The target is a minor tail protein, or possibly one domain of it, from the Caudoviricetes, the tailed bacteriophages. Its site is a patch of strands and adjoining loops, met here by an antibody Fv.

Target sequence: MKTPMTGPVAKNLIHGQQAVTTTAAALPSNLLVNGVRVRNGGTTEVVYIGKSGVTTANGYPLAPGESVHVPVDNTNLVFVIAGATGSTISYLGN

Starting Fv: VH: QVQLQESGPGLVKPSQTLSLTCTVSGGSISDKFSAWSWIRQPPGKGLEWIGVIGAFGSTDYSPSLKSRVSISWDTSKNQFSLKLSSVTPADTAVYYCARMDPLRFGHGWDYWGQGTMVTVSS VL: QSALTQPPSVSGTPGQSVTISCAGANNLIGNENRVSWYQQLPGTAPKLMIYKASKRPSGIPDRFSGSKSGNTASLTISGLQAEDEADYYCASFDDDGVFVFGTGTKLTVL

The two are predicted to dock like this:
């Protein structure tokens, strides 16, 4: 039997997609060990990432096609907003 | 100052593929917040959006043209290109390339090329 | 397939105001500030006049204004001048990121 050396090996993978609108919204709740990677699947629209209360003026701008890893223990700590509806984010975490 | 210039053949025969290139100067085509569009205008008619290429090479196309259109880029030449297959005389138009910078101007096209006339004729 | 409808032509006299309408579906106009407006002088490329329904790029005179009410966007040109004679187009995009131009309006300055 092989024993893992170190580090958190999560036993579950989570993923999903979410339309991004002009109203900030959290991702659904999923418990995480290693955080979540979020990708902007749009072509022209910038998605802004932050906590509750994020705006397009204060959020982290995620360009079309760009991804970012957010080291949090639940996906519902991540809020997304855009300047116009028309983009979908995808997320993958464990 | 960003400038765009269309180039390509002015005459294309029916059933062939129309190929145009837009050369960008004064800015980088690989700017992750910029998007680059093709737009056409048949003689005496209105503007028609063809499609867009954005950051990391993703594309969206007009549903009416999607089966015949391909937009691509060559970042080493600072260019993006249009291919429209199986052309007919209805594809005769002035073809424009244009830039969109959503951080500055929303989804407005703030820079346009001068346009190039393409005639589809036997 | 979404559409944006403009009047084919409008006219005005120098010094007066004209308004060009752009009517469409709620997801093109009414629910978000998506509309842009373009002026096209004869034989030239379009020029961005208004973005996000009502904002002007630097260098665009403030006599050009944009607004919306319900599912109709409007471009108003006050203090009409002879050089304003051109074709005007609205544009927008739907929730799938598909862009569309309005049908276009010829403005004549009498």

The site includes the loop residues Thr43, Thr44, Glu45 and Val46, a stretch from Pro61 to Glu66, and a loop surface formed by Thr22, Ala84 and Thr85. Binder residues are labelled VH or VL and numbered sequentially along each chain; unlabelled residues are the target's. All structures and effects on binding were computed rather than measured, reflecting a model's judgement of each predicted interface.

The first mutant was VH Pro102→Leu/VL Val98→Thr. The proline only grazed Thr44, and the valine had no lasting contact. The pair rendered the binder far more potent in prediction, and it became the current lead. VH Leu102 rested against Thr44 and Pro64, while VH His107 and VL Phe99 replaced VH Ala35 in packing around Thr44. VL Thr98 made no stable contact, so the bridging leucine was the likelier cause, though neither substitution was tested alone.

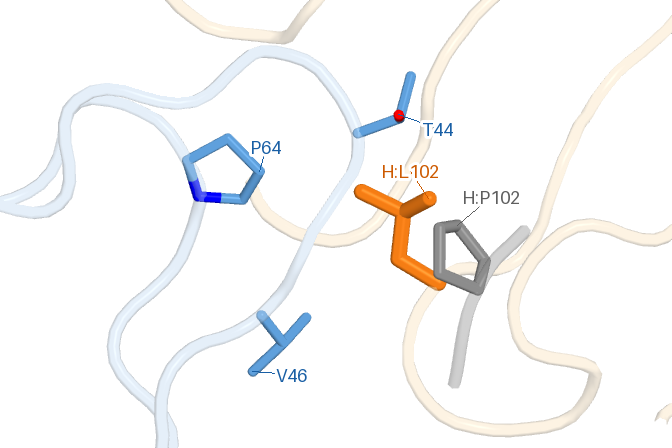
VH Pro102→Leu near Thr44, Val46 and Pro64, with the old side chain gray, the new one orange and target residues blue. These views use one predicted model apiece and draw its polar contacts as dashes; only those that persist from model to model count as bonds in the text.

VH Leu102→Pro/VH His107→Arg altered that leucine and a histidine hydrogen-bonded to Glu45 and the Thr44 backbone. Recognition was predicted to continue about unaltered, so the current lead stayed. The proline missed Pro64, while the arginine formed a salt bridge with Glu45; a loss and a gain may have cancelled.

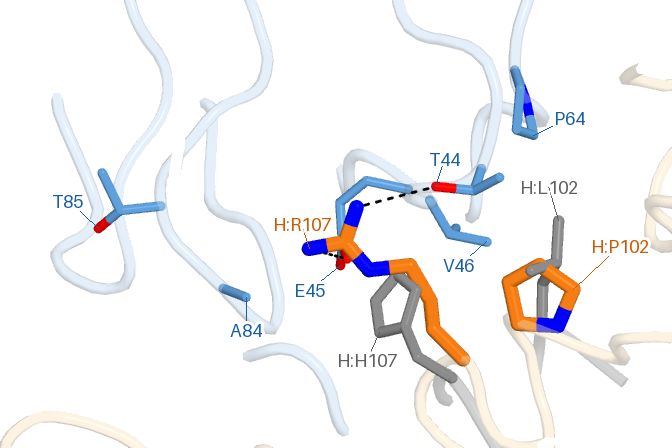
VH Leu102→Pro/VH His107→Arg near Thr44, Glu45 and Pro64.

In VH Ser58→Tyr/VH Leu103→Trp, the serine had hydrogen-bonded to Thr43 and the leucine had lain against Val46. With both substitutions in place, the binder was expected to bind far worse. No reliable pose emerged, so contacts could not explain this, although either bulky ring might have crowded the interface.

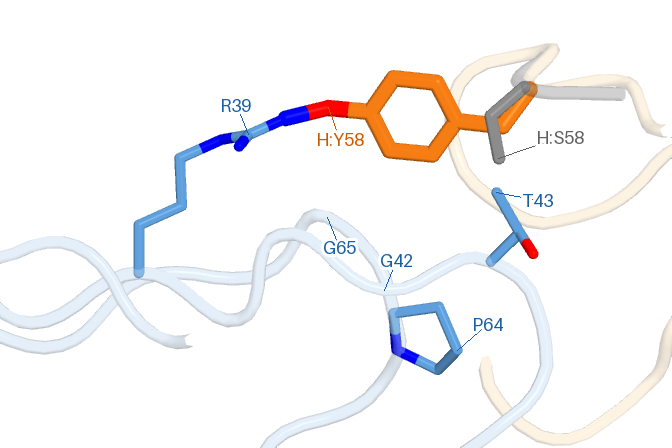
VH Ser58→Tyr near Arg39, Gly42, Thr43, Pro64 and Gly65.

VL Arg34→Gly replaced an arginine hydrogen-bonded to the Thr85 backbone. Per the model, binding moved downward from the current lead. Glycine made no steady contact, and VL Glu32 also lost its bond to that backbone. New contacts with Gly83 and Ala84 apparently could not make up for the weaker hold on Thr85.

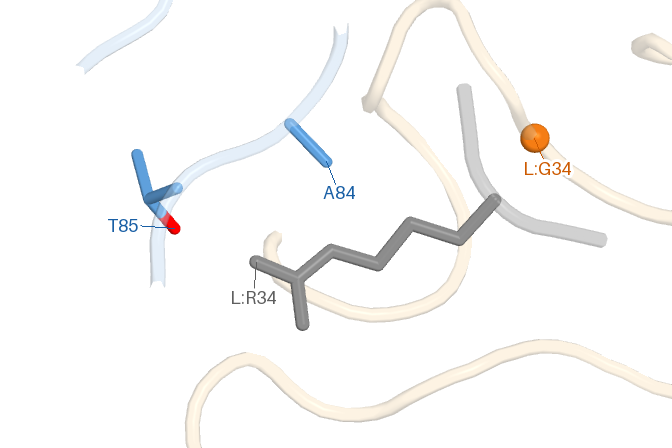
VL Arg34→Gly near Ala84 and Thr85.

Next came VH Phe56→Glu/VL Glu32→Ala. The phenylalanine had covered Gly65 and Glu66; the glutamate had touched Thr22 and Ala84 and hydrogen-bonded to the side chain and backbone of Thr85. The change seemed to hurt predicted binding. VL Ala32 no longer engaged the target, and VH Glu56 kept only Gly65, perhaps repelled by the like charge of Glu66.

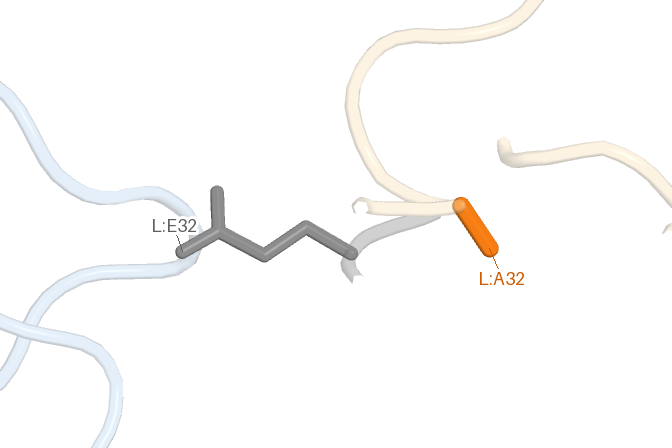
VL Glu32→Ala, with the old binder overlaid on the new pose and no target residue near enough to draw.

VH Asp60→Glu lengthened a side chain that had touched and hydrogen-bonded to Thr43. It rendered the binder more potent in the model and was carried forward. The glutamate kept the packing without the hydrogen bond, and VH Ser58 now also pressed against Thr43. A closer fit may have outweighed the bond, though the contacts gave only a partial explanation.

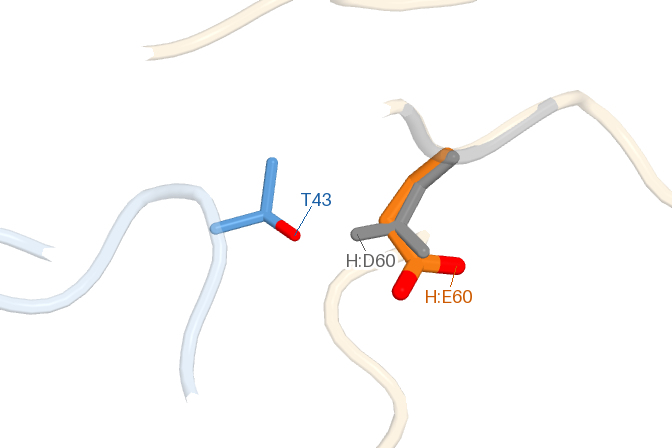
VH Asp60→Glu beside Thr43.

VH Phe33→Tyr/VH Gly108→Ala changed a ring seated on Val46, Pro61 and Ala63, and a glycine without stable contacts. Recognition was predicted to deteriorate sharply. The tyrosine kept that seat and even hydrogen-bonded to the Pro61 backbone, while the alanine made no lasting contact. The contacts did not explain the drop.

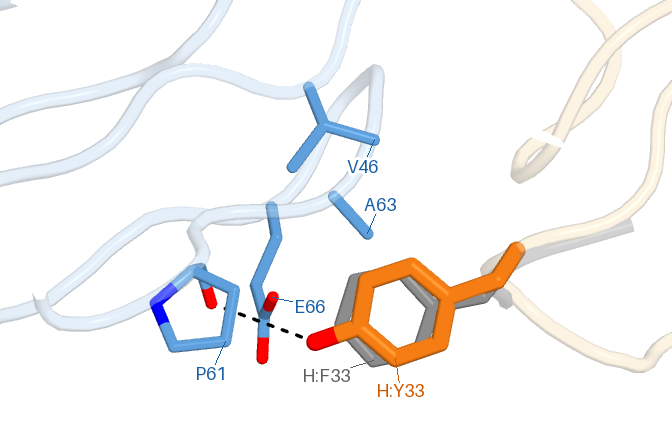
VH Phe33→Tyr near Val46, Pro61, Ala63 and Glu66.

In VH Ala55→Thr/VH Phe56→Leu, the alanine had brushed Pro64 and the phenylalanine had spanned Pro64, Gly65 and Glu66. This mutant plausibly bound worse, by the model's estimate. The threonine gained a hydrogen bond to the Pro64 backbone, but the leucine reached only Gly65. Glycine leaves the backbone exposed, and a flat ring probably covered this stretch better than a branched chain.

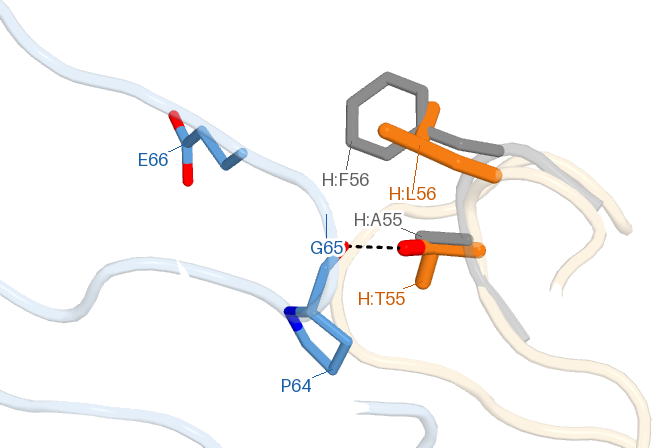
VH Ala55→Thr/VH Phe56→Leu near Pro64, Gly65 and Glu66.

VL Phe99→Val exchanged a ring that had leaned on Thr44. Modelled binding moved downward. Valine fell short of the target, VH Ser58 let go of Thr43, and VH His107 lost its bond to the Thr44 backbone. The ring may therefore have helped position this loop for the VH side chains.

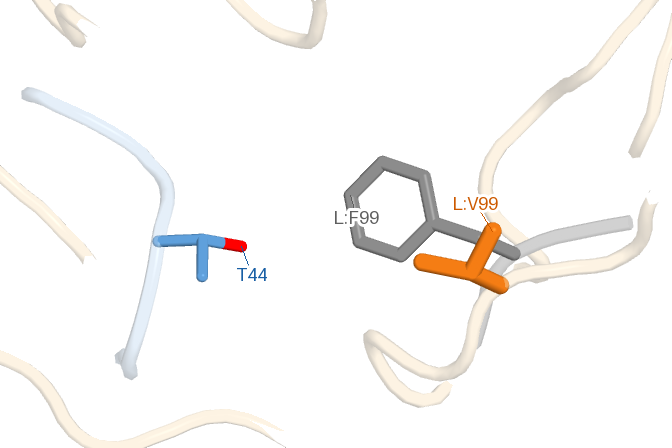
VL Phe99→Val beside Thr44.

VH Phe33→Tyr was then made alone, at the ring contacting Val46, Pro61 and Ala63. The change seemed to hurt computed binding greatly. The ring kept its partners, but VH Ser58 lost its packing with Thr43 and VL Arg34 its bond to Thr85. One added hydroxyl thus sufficed, perhaps because burying a polar group against a nonpolar patch is costly.

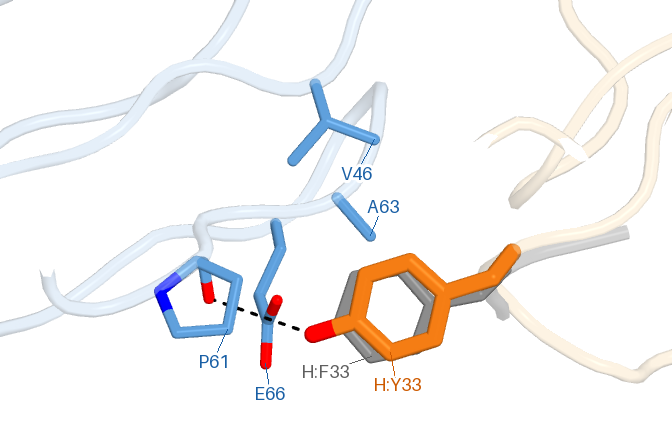
VH Phe33→Tyr alone, with Val46, Pro61, Ala63 and Glu66.

VL Glu32→Gln/VL Phe99→Leu involved the glutamate bonded to Thr85 and the ring against Thr44. With these substitutions, recognition was expected to deteriorate. Glutamine only skimmed Ala84 and Thr85, and leucine lost Thr44. A neutral amide may accept hydrogen bonds less well than a carboxylate here, but either substitution could have been responsible.

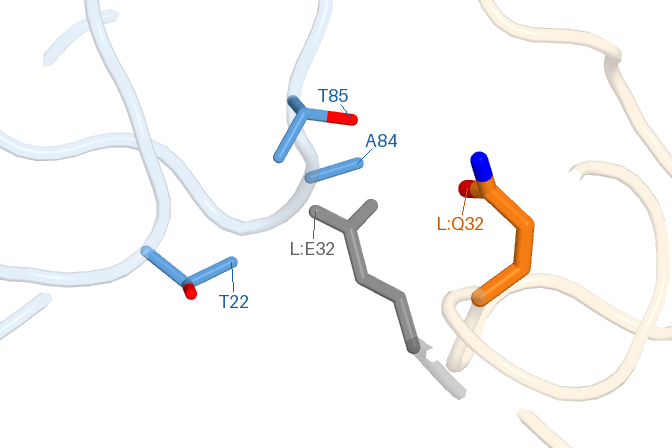
VL Glu32→Gln near Thr22, Ala84 and Thr85.

VH Phe56→Leu/VL Glu32→Lys replaced the ring spanning Pro64 to Glu66 and reversed the charge facing Thr85. With both in place, the binder was predicted to bind worse. Leucine again touched only Gly65, and lysine retained just a hydrogen bond to Thr85. A new salt bridge from VL Arg34 to Glu45 apparently did not repay the lost coverage.

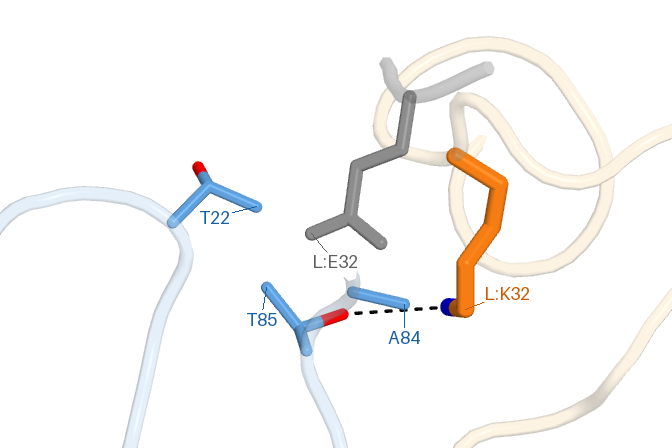
VL Glu32→Lys near Thr22, Ala84 and Thr85.

In VH Ser58→Ala/VH His107→Lys, the serine had hydrogen-bonded to Thr43, and the histidine to Glu45 and the Thr44 backbone. The pair rendered the binder more potent in prediction, and this mutant became the current lead. Alanine still touched Thr43, while lysine packed against and hydrogen-bonded to Thr44 and formed a salt bridge with Glu45. Charge pairing was a likely contributor, consistent with the earlier arginine, though its share was not isolated.

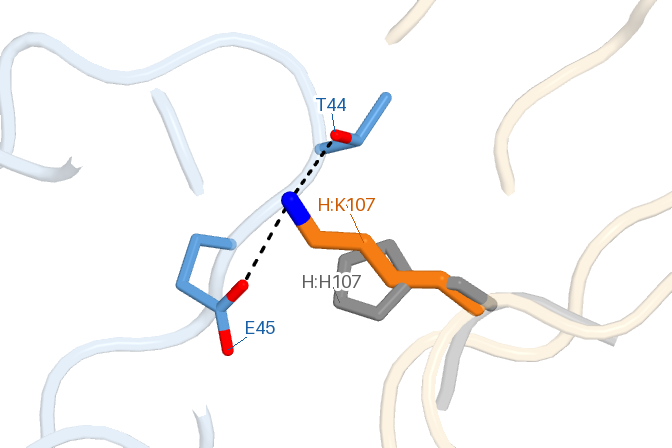
VH His107→Lys near Thr44 and Glu45.

VH Ala55→Ser added a hydroxyl to a residue resting on Pro64. Per the model, binding moved neither appreciably up nor down, and alanine was retained. Serine made the same contact, suggesting that either small side chain fitted.

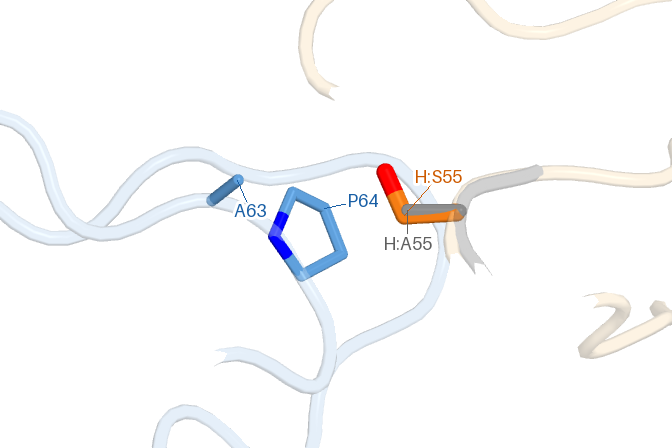
VH Ala55→Ser near Ala63 and Pro64.

VL Phe99→Pro replaced a ring that by now only grazed Thr44. The change seemed to hurt modelled binding. Proline made no stable contact, and VL Glu32 lost Thr22, Ala84 and the Thr85 backbone, although VL Arg34 paired with Glu45. Again the phenylalanine appeared to support contacts beyond its own.

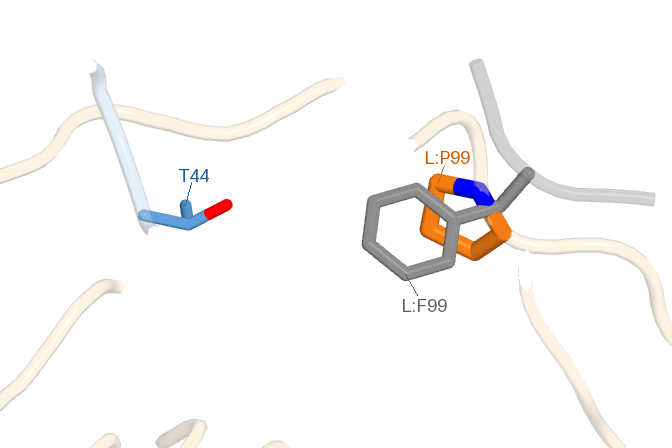
VL Phe99→Pro beside Thr44.

VH Phe33→Tyr/VH Met100→Leu altered the ring on Val46, Pro61 and Ala63 and a methionine just reaching Thr44. Binding was rendered less potent in the prediction. Leucine settled against Thr44, but tyrosine lost Pro61. Given its effect alone, the tyrosine was the likelier cause.

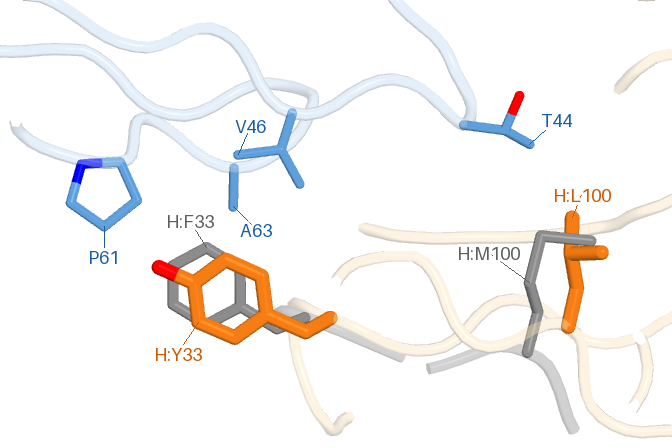
VH Phe33→Tyr/VH Met100→Leu near Thr44, Val46, Pro61 and Ala63.

The best design overall carried VH Ser58→Ala/VH Asp60→Glu/VH Pro102→Leu/VH His107→Lys/VL Val98→Thr. Its interface was modelled with confidence, and it was predicted to bind far better than the starting Fv.

Final Fv: VH: QVQLQESGPGLVKPSQTLSLTCTVSGGSISDKFSAWSWIRQPPGKGLEWIGVIGAFGATEYSPSLKSRVSISWDTSKNQFSLKLSSVTPADTAVYYCARMDLLRFGKGWDYWGQGTMVTVSS VL: QSALTQPPSVSGTPGQSVTISCAGANNLIGNENRVSWYQQLPGTAPKLMIYKASKRPSGIPDRFSGSKSGNTASLTISGLQAEDEADYYCASFDDDGTFVFGTGTKLTVL

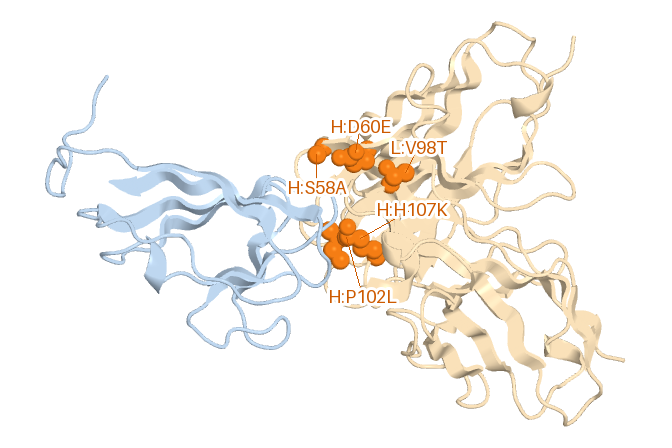
The whole complex, with the target pale blue, the binder pale orange and side chains that differ from the start as orange spheres.

Against this target, the predictions favored close packing around small residues, supported by well-placed charges. Along the strands they favored phenylalanine at VH 33, on Val46, Pro61 and Ala63, and at VH 56, across Pro64 to Glu66, with a small residue at VH 55. VH Lys32 paired with Glu66 but was never varied. Around Thr43 to Val46, the preferred combination was alanine at VH 58, glutamate at VH 60, leucines at VH 102 and 103, a positive side chain at VH 107 facing Glu45, and a supporting phenylalanine at VL 99. Thr85 was best served by hydrogen bonds from VL Glu32 and VL Arg34.

The predictions disfavored tyrosine at VH 33, glycine at VL 34 and smaller, nonaromatic residues at VL 99. On the evidence of paired substitutions only, they also argued against removing the ring at VH 56, replacing the carboxylate at VL 32, or placing large aromatics at VH 58 and 103. An added hydrogen bond or salt bridge did not guarantee better predicted binding, especially when packing was lost elsewhere.